Mutations in a minibinder designed against an Actinophytocola 3-hydroxyacyl-CoA dehydrogenase

The starting design was a helical minibinder of 93 residues, modelled with its third helix lying across the β-strands of a 3-hydroxyacyl-CoA dehydrogenase from Actinophytocola, or possibly one domain of that enzyme. All structures and changes in binding described here are computational predictions rather than experimental observations.

Target sequence: MSVPLHFEPDERGVALCALPDYEPSHDGEPLRRWSSLRPPGGPQLTLVAPPPECAASVTPETLWRLVLHVLEVLDGRRPVGQLRTLLTDSAYEALLTRLRVVPPGRQHRLRRLHTCYPDAHVVELSAVIDVTAGPPHPPRVHAAAIRMEQVHDRWRLAVLRVL

Starting design: GAKERLEKLESYASGELSGSEIIEVLEFYIEELEEAIEEEEDEEKLALLKVFLWMVKRLLKVYKKNPNKIYPKDGVEKVVKVLRKMDYLLDNV

Computed backbone of the complex, before any changes:
């Protein structure tokens, strides 16, 4: 059974949707603004409370934090092993493969995160990422496709594709 | 364009569609996304276009495995929801 391409449309559409279910921000809960403006600031302070082994929920705030941790790993500021329990085997291998090709000195900053909840067990994320290498290199904008899946009541990152 | 194809899919999704009908819409979206990528100058929109192209191609591979399979209305509506959300995000970036 191939995990990346095993995913077939269900007759009831479960696990079909690949794209975010983003709504315009609600006046009382501007999650996009909060998520987009979160600075990379003192990252060591965020490491005092390690990420949960299994995300109990997939709120925008929790997903933003998870993506930040992934970007910290890509920056070399977070050991990849700290995310091991939050990723499926295939996603972990994809992250390791990406680490081998990321040039040293890159900094990844999360600009925006779009979420879509196509069913109760799947979240599709589209991340817009600013990648800098410092002068004289201009900053570049990249994007990532991310999929979270819930299996046996445990949420894990199942697909990670940085473009 | 792709929005017209999506609206047609919505109007005909009275209950069931074949995989080949869904494939036709996804292939049209891919063509539109590829053209948009060639012309887009805004870096954030370009990055989103590329992610959306990758996602639609992934969906296309799934449906191409069973082009004659019949999908119920709630499954078709999830594809429509995804494509409509994609259109919304591209219009508001």
């Amino acid at each position: 059974m191939s995990v990346p391409l095993h995913f077939e449309p269900d007759e009831r559409g479960v696990a079909l949707c690949a794209l975010p279910d983003y709504e315009p921000s609600h006046d009382g809960e501007p999650l996009r603004r909060w998520s987009s403006l979160r600075p990379p600031g003192g990252p060591q302070l965020t490491l005092v409370a390690p990420p949960p082994e299994c995300a109990a929920s997939v709120t925008p705030e929790t997903l933003w934090r998870l993506v930040l941790h992934v970007l910290e790993v890509l920056d070399g500021r977070r050991p990849v092993g700290q995310l091991r329990t939050l990723l499926t085997d295939s996603a972990y291998e994809a992250l390791l493969t990406r680490l081998r090709v990321v040039p040293p000195g890159r900094q990844h900053r999360l600009r925006r995160l779009h979420t879509c909840y196509p069913d109760a067990h799947v979240v599709e994320l589209s991340a817009v990422i600013d990648v800098t290498a410092g002068p004289p290199h201009p900053p570049r904008v990249h994007a990532a496709a991310i999929r979270m899946e819930q299996v046996h009541d445990r949420w894990r990152l199942a697909v990670l594709r940085v473009l | 364009g792709a929005k017209e194809r999506l609206e047609k899919l919505e109007s005909y999704a009275s209950g069931e569609l074949s995989g080949s009908e869904i494939i036709e819409v996804l292939e049209f979206y891919i063509e539109e996304l590829e053209e948009a990528i060639e012309e887009e100058e805004d870096e954030e929109k370009l990055a989103l276009l590329k992610v959306f192209l990758w996602m639609v191609k992934r969906l296309l591979k799934v449906y191409k495995k069973n082009p004659n399979k019949i999908y119920p209305k709630d499954g078709v509506e999830k594809v429509v929801k995804v494509l409509r959300k994609m259109d919304y995000l591209l219009d508001n970036v």

At one end of that helix, binder Glu43 rested on target Val141, while Glu44 formed salt bridges with target Arg111 and Arg112. In the middle, binder Ala47, Leu48, Val51, Trp54 and Met55 covered a largely nonpolar surface that included target Val128, Ala143, Ala145, Val159 and Leu163. Farther along, binder Arg58 paired with target Glu124 but also lay near the like-charged Arg147. From the fourth helix, binder Leu89 touched target His114. Each trial was compared with the parent sequence, meaning the best design up to that point. Mutations always refer to the binder.

In trial 1, Ala47Leu with Asp74Asn ranked far lower than the parent sequence. Ala47 had fitted against target His142 and Ala143, whereas Asp74 had no stable contact. The variant could not be placed on the target with confidence. A branched leucine may have crowded the strand, although the two mutations were not tested separately.

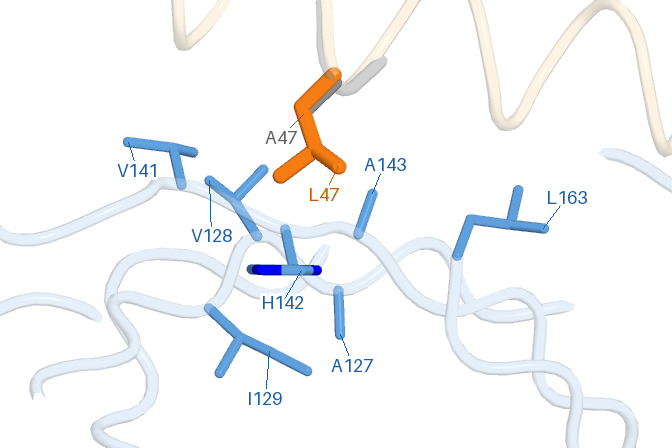
Ala47Leu laid onto the earlier pose near target Val141, His142 and Ala143, with the old side chain gray, the new one orange and target residues blue. Each close-up shows one of several predicted models, with close polar atoms joined by dashes; only those that persist from model to model count as bonds in the text.

Trial 2 combined Leu48Ser and Pro72Arg and ranked far lower. Leu48 had leaned on target Val128, while Pro72 lay in a loop with no lasting target contact. No reliable pose emerged. A small, polar serine would cover valine poorly, and removing the proline could also have altered the binder's loop.

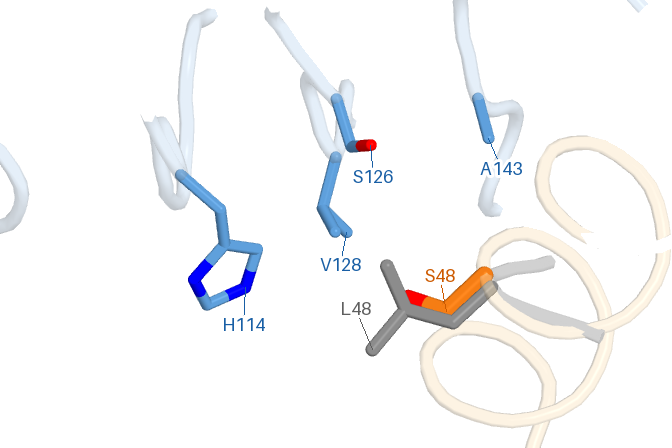
Leu48Ser laid onto the earlier pose, near target Ser126, Val128 and Ala143.

Glu4Gly and Met55Arg, in trial 3, ranked higher. Met55 had simply rested on target Ala145. In a shifted pose, Arg55 formed a salt bridge with target Glu124 and hydrogen bonds to Ser126 and the Leu125 backbone. Binder Lys85 also gained a hydrogen bond to the target Thr115 backbone. Position 4 made no steady contact in either form, so the likelier explanation was arginine's long, charged side chain reaching polar groups that methionine could not satisfy. Both mutations were carried forward.

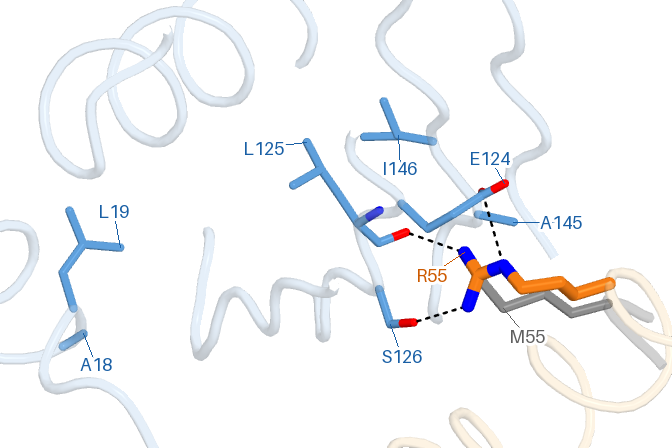
Met55Arg with target Glu124, Leu125, Ser126 and Ala145.

Trial 4, Glu43Asp with Leu89Glu, ranked lower. The shorter Asp43 still touched target Val141, but the pose moved, and position 89 exchanged its contacts with target Tyr22 and His114 for one with Trp34. Putting a charge where leucine had met aromatic rings may have been unfavorable, though shortening residue 43 could have contributed.

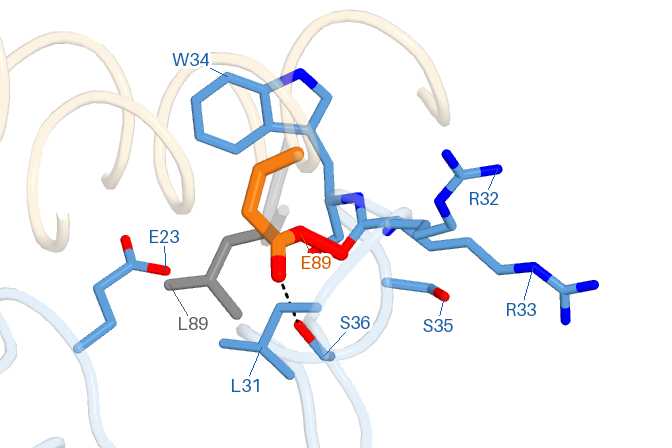
Leu89Glu near target Arg32 and Trp34, with the old binder laid onto the new pose.

Trp54Phe and Lys85His together ranked higher in trial 5. Phe54 covered the same target residues as tryptophan had, Ala145, Val159 and Arg161. His85 stayed against target Cys116 but lacked the lysine's contact with Tyr22 and its hydrogen bond to Thr115. As the pose adjusted, binder Arg58 settled against target Val159. The smaller ring at 54 may have seated the helix better, but the contacts did not clearly account for the gain. The double mutant became the parent sequence.

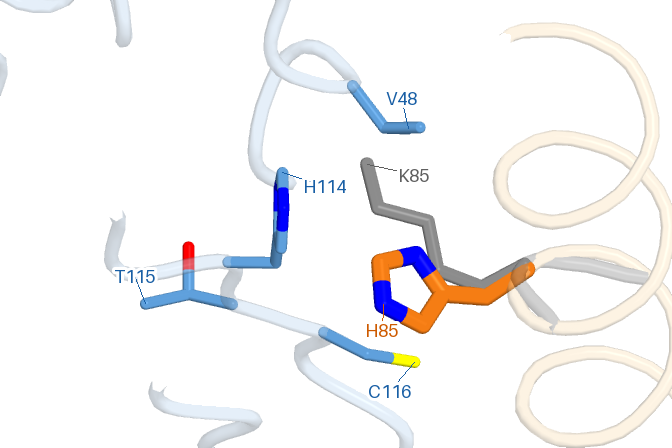
Lys85His near target His114, Thr115 and Cys116, with the old binder laid onto the new pose.

In trial 6, Glu44Lys with Lys50Met ranked far lower. Glu44 had paired with target Arg111 and Arg112 and touched Val128. In the shifted pose, Lys44 instead brought a positive charge close to both arginines. Met50 made fuller contact with target Leu163 than the lysine had, which left the change from attraction to repulsion at 44 as the more plausible cause.

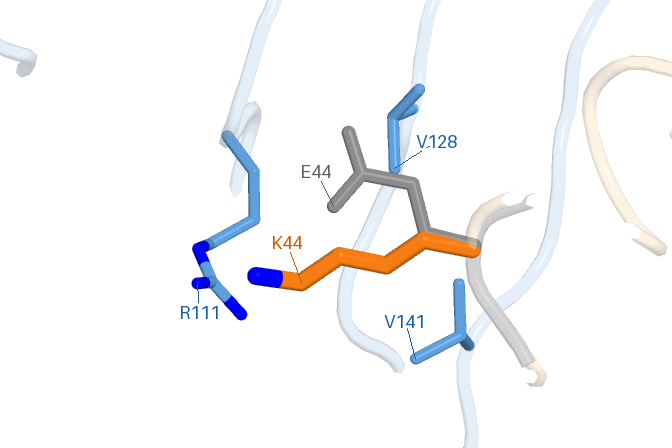
Glu44Lys near target Arg111 and Val128, with the old binder laid onto the new pose.

The variant in trial 7, carrying Phe54Asn and Arg55Asn, ranked far lower. Asn54 only grazed the surface around target Ala145 and Arg161 that the ring had covered, and Asn55 lost the arginine's bonds to Glu124, Leu125 and Ser126. Asparagine was probably too short for either role. The pose shifted, with binder Arg58 pairing with target Glu124 and binder His85 bonding to the target Thr115 backbone, but these gains did not compensate.

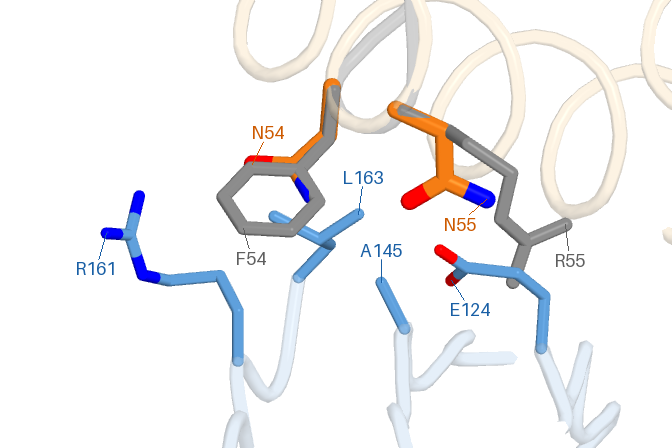
Phe54Asn and Arg55Asn near target Glu124, Ala145 and Arg161, with the old binder laid onto the new pose.

Trial 8 introduced Phe52His and His85Lys, and the design ranked far lower. It adopted a different pose, in which position 52 lost its faint contact with target Ser126 and position 85 left target Cys116 to brush Leu19, Pro20, Arg32 and Trp34. Earlier parent sequences had accommodated Lys85, so the more polar residue at 52 may have disturbed the binder's own packing.

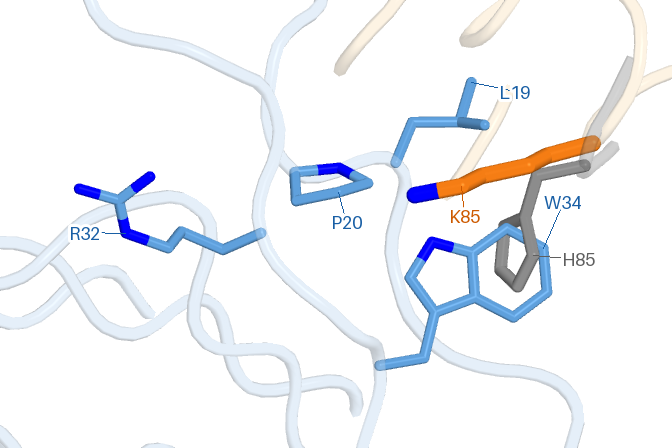
His85Lys near target Leu19, Pro20, Arg32 and Trp34, with the old binder laid onto the new pose.

With Ala36Glu and Ala47Lys, trial 9 ranked higher. Ala47 had touched only target Ala143, whereas Lys47 stretched along Val141, His142, Ala143 and Leu163 and hydrogen-bonded to the backbones of Val141 and Leu163. Unlike leucine, lysine offers an unbranched, flexible stem with a tip that can bond to carbonyl oxygens. In the shifted pose, binder Glu43 gained a salt bridge with target Arg140, and binder Arg55 reached target Ala145 and the Ile146 backbone, while binder Val51 left target Ser126. Position 36 had no steady contact before or after. Both mutations were kept.

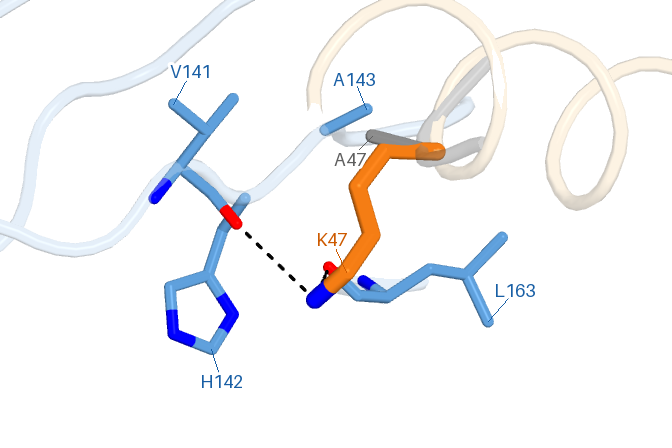
Ala47Lys with target Val141, His142, Ala143 and Leu163, the old binder laid onto the new pose.

Glu32Asp and Lys47Ala ranked far lower in trial 10. Alanine retained only the contact with target Ala143, giving up the lysine's backbone hydrogen bonds. The pose moved, binder Glu43 parted from target Arg140, and binder Arg55 lost target Ala145 and Ile146. Residue 32 made no steady contact, but aspartate favors helices less than glutamate does and may have added to the cost.

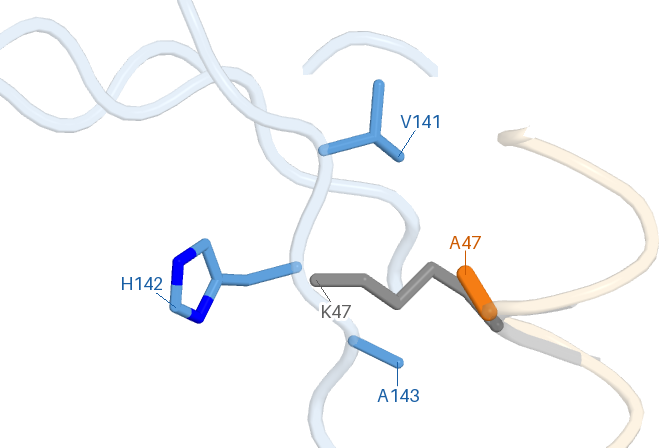
Lys47Ala near target Val141, His142 and Ala143, with the old binder laid onto the new pose.

Trial 11 paired Leu6Ala with Lys47Ala and ranked about level with the parent sequence, which was retained. Ala47 touched target His142 and Ala143 without the hydrogen bonds. Binder Glu43 again lost target Arg140, and binder Arg55 lost target Ala145 but kept Ile146. Position 6 had no persistent contact. Lys47 was thus dispensable in this setting, and its removal alone seemed insufficient to explain the previous drop.

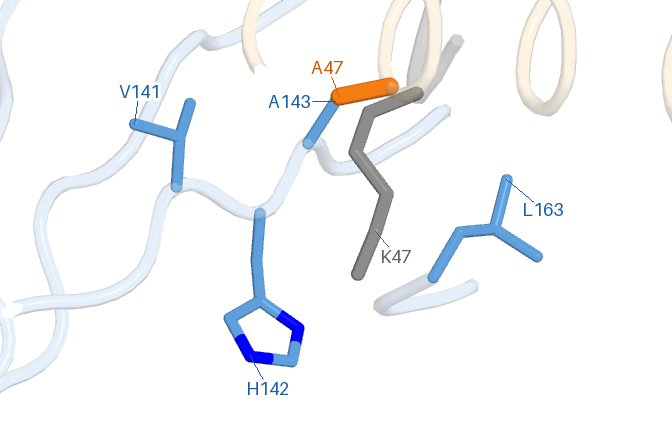
Lys47Ala with target Val141, His142, Ala143 and Leu163.

In trial 12, Glu43Arg and Arg58Lys ranked far lower. Glu43 had formed a salt bridge with target Arg140 and a hydrogen bond to the Val141 backbone, but Arg43 hardly reached either residue, as might be expected of a positive charge facing another. Lys58 no longer lay close to target Arg147, yet it only skimmed Val159. With the pose displaced, binder Lys47 lost target Ala143 and its bond to Leu163, and binder Arg55 lost its bond to target Ile146.

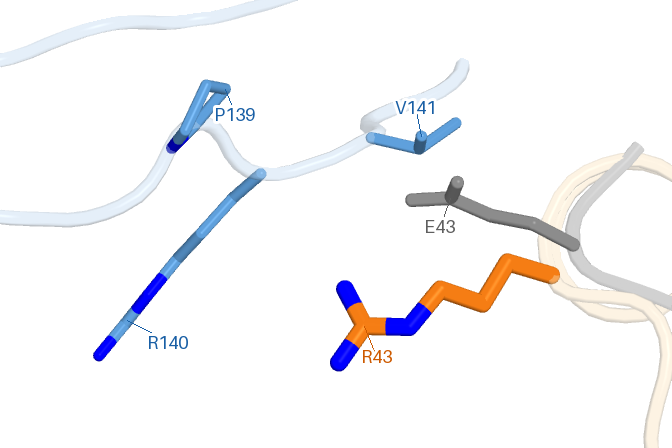
Glu43Arg near target Arg140 and Val141, with the old binder laid onto the new pose.

Lys47Ala accompanied by Asn66Gly ranked lower in trial 13. Position 47 was reduced to touching target Ala143, and the contacts of binder Glu43 with target Arg140 and binder Arg55 with target Ala145 disappeared. These losses resembled those of trial 11, so they did not explain the different outcome. Glycine at 66, without steady target contact, may have loosened its loop.

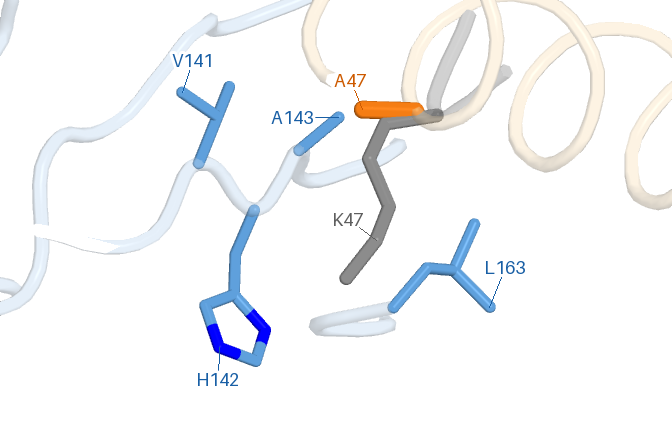
Lys47Ala beside target Val141, His142, Ala143 and Leu163.

Trial 14, Glu34Lys with Lys57Glu, left the ranking essentially unchanged, and neither mutation was adopted. Neither position engaged the target consistently before or after. These charge reversals were presumably tolerated because the side chains had no partners across the interface.

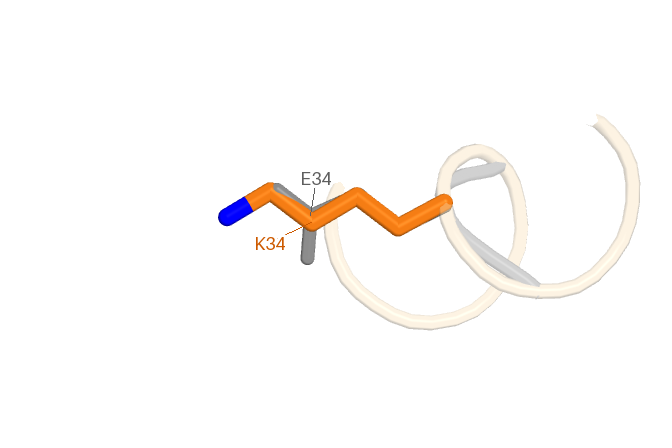
Glu34Lys with the old binder laid onto the new pose, and no target residue near enough to be drawn.

Glu16Pro and Lys47Ala, in trial 15, ranked about the same as the parent sequence and were not kept. Loop residue 16 made no steady contact. The pose shifted, Ala47 touched only target Ala143, and binder Glu43 and Arg55 once more lost target Arg140 and Ala145, respectively. Across these pairings, removing Lys47 consistently cost contacts, but its effect on the ranking ranged from negligible to large, for reasons the contacts left unclear.

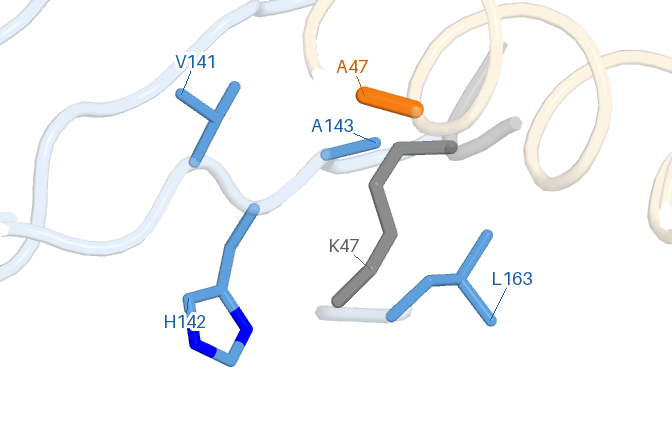
Lys47Ala near target Val141, His142, Ala143 and Leu163.

Trial 16 brought together Lys50Arg and Arg55Ile and ranked far lower. Lys50 had rested on target Leu163, and Arg55 had bonded to target Glu124, Leu125, Ser126 and Ile146. The variant had no dependable pose. Isoleucine cannot form those side-chain bonds, which made it a likelier cause than the charge-preserving mutation at 50.

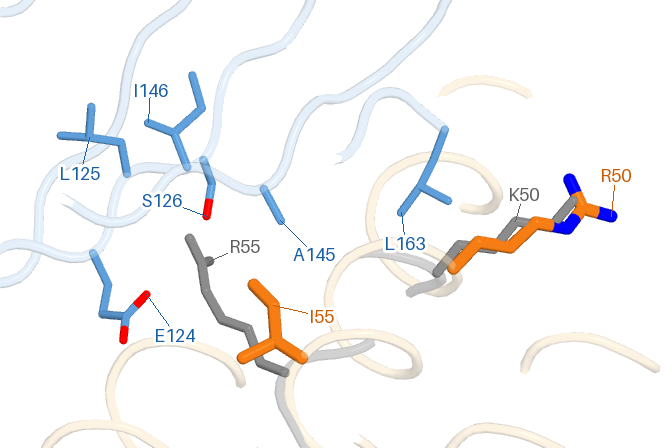
Lys50Arg and Arg55Ile laid onto the earlier pose, near target Glu124, Ser126, Ile146 and Leu163.

Val51Lys with Val82Thr ranked far lower in trial 17. Val51 had nestled against target Ala143, Ala145 and Leu163, and Val82 against target Pro118. The placement of the variant was uncertain. Lysine probably forced bulk and charge into the nonpolar center of the interface, while threonine also made the surface facing Pro118 more polar.

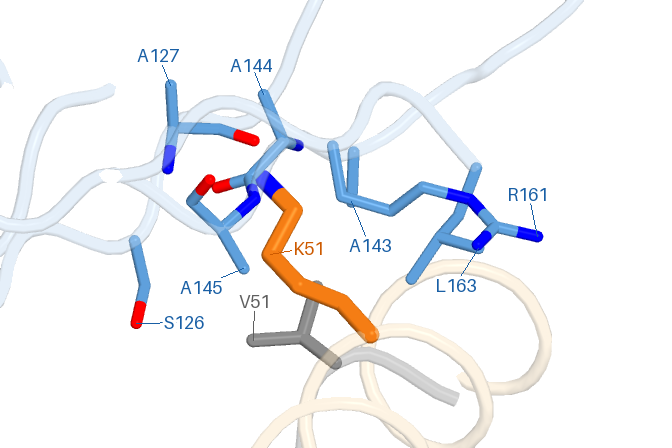
Val51Lys laid onto the earlier pose, near target Ala143, Ala145 and Leu163.

In trial 18, Glu44Asp and Lys50Gly ranked far lower. Glu44 had bridged to target Arg111 and Arg112 while touching Val128, and Lys50 had lain against target Leu163. No trustworthy pose was obtained. Aspartate keeps the charge but may have fallen short of the arginines, and glycine both removes a side chain and tends to destabilize helices, so either could have been responsible.

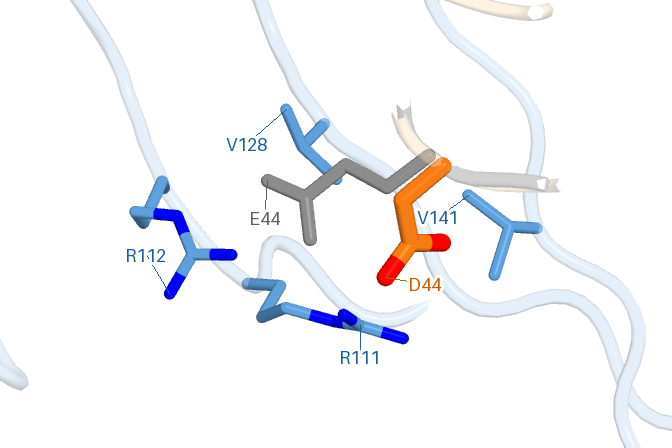
Glu44Asp laid onto the earlier pose, near target Arg111, Arg112 and Val128.

The best design overall was that of trial 9, carrying Glu4Gly, Ala36Glu, Ala47Lys, Trp54Phe, Met55Arg and Lys85His. It ranked far higher than the starting design, and its interface was predicted with confidence.

Final design: GAKGRLEKLESYASGELSGSEIIEVLEFYIEELEEEIEEEEDEEKLKLLKVFLFRVKRLLKVYKKNPNKIYPKDGVEKVVKVLRHMDYLLDNV

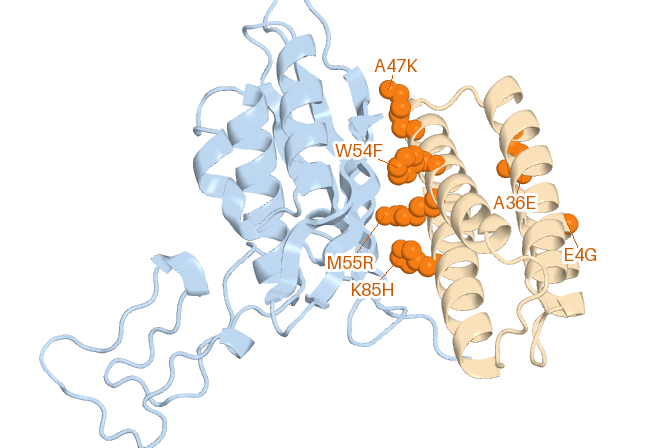
The whole final complex, with the target pale blue, the binder pale orange and side chains that differ from the start shown as orange spheres.

The predictions favored a helix with a nonpolar center and long, charged side chains at either side of it. In the center, binder Leu48 covered target Val128, a compact Val51 fitted over target Ala143, Ala145 and Leu163, and an aromatic residue at 54 lay on target Ala145, Val159 and Arg161. At one end, glutamates at binder positions 43 and 44 matched target Arg140, Arg111 and Arg112. At the other, binder Arg55 engaged target Glu124, Ser126 and the neighboring backbone. Binder Lys47 added backbone hydrogen bonds, although alanine sometimes ranked as well, and binder Lys50 and Arg58 rested on target Leu163 and Val159. The fourth helix supplied a second contact patch, with binder Lys78 pairing with target Asp119, Lys81 bonding to the target Tyr117 backbone, and Val82, His85 and Leu89 meeting target Pro118, Cys116 and His114, respectively.

Because mutations came in pairs, individual preferences remained inferences. The predictions argued against positive charge or shorter acids at binder positions 43 and 44, leucine at 47, polar replacements at 48, 51 and 54, an acid at 89, and side chains at 55 too short or too nonpolar to reach the polar groups around target Glu124.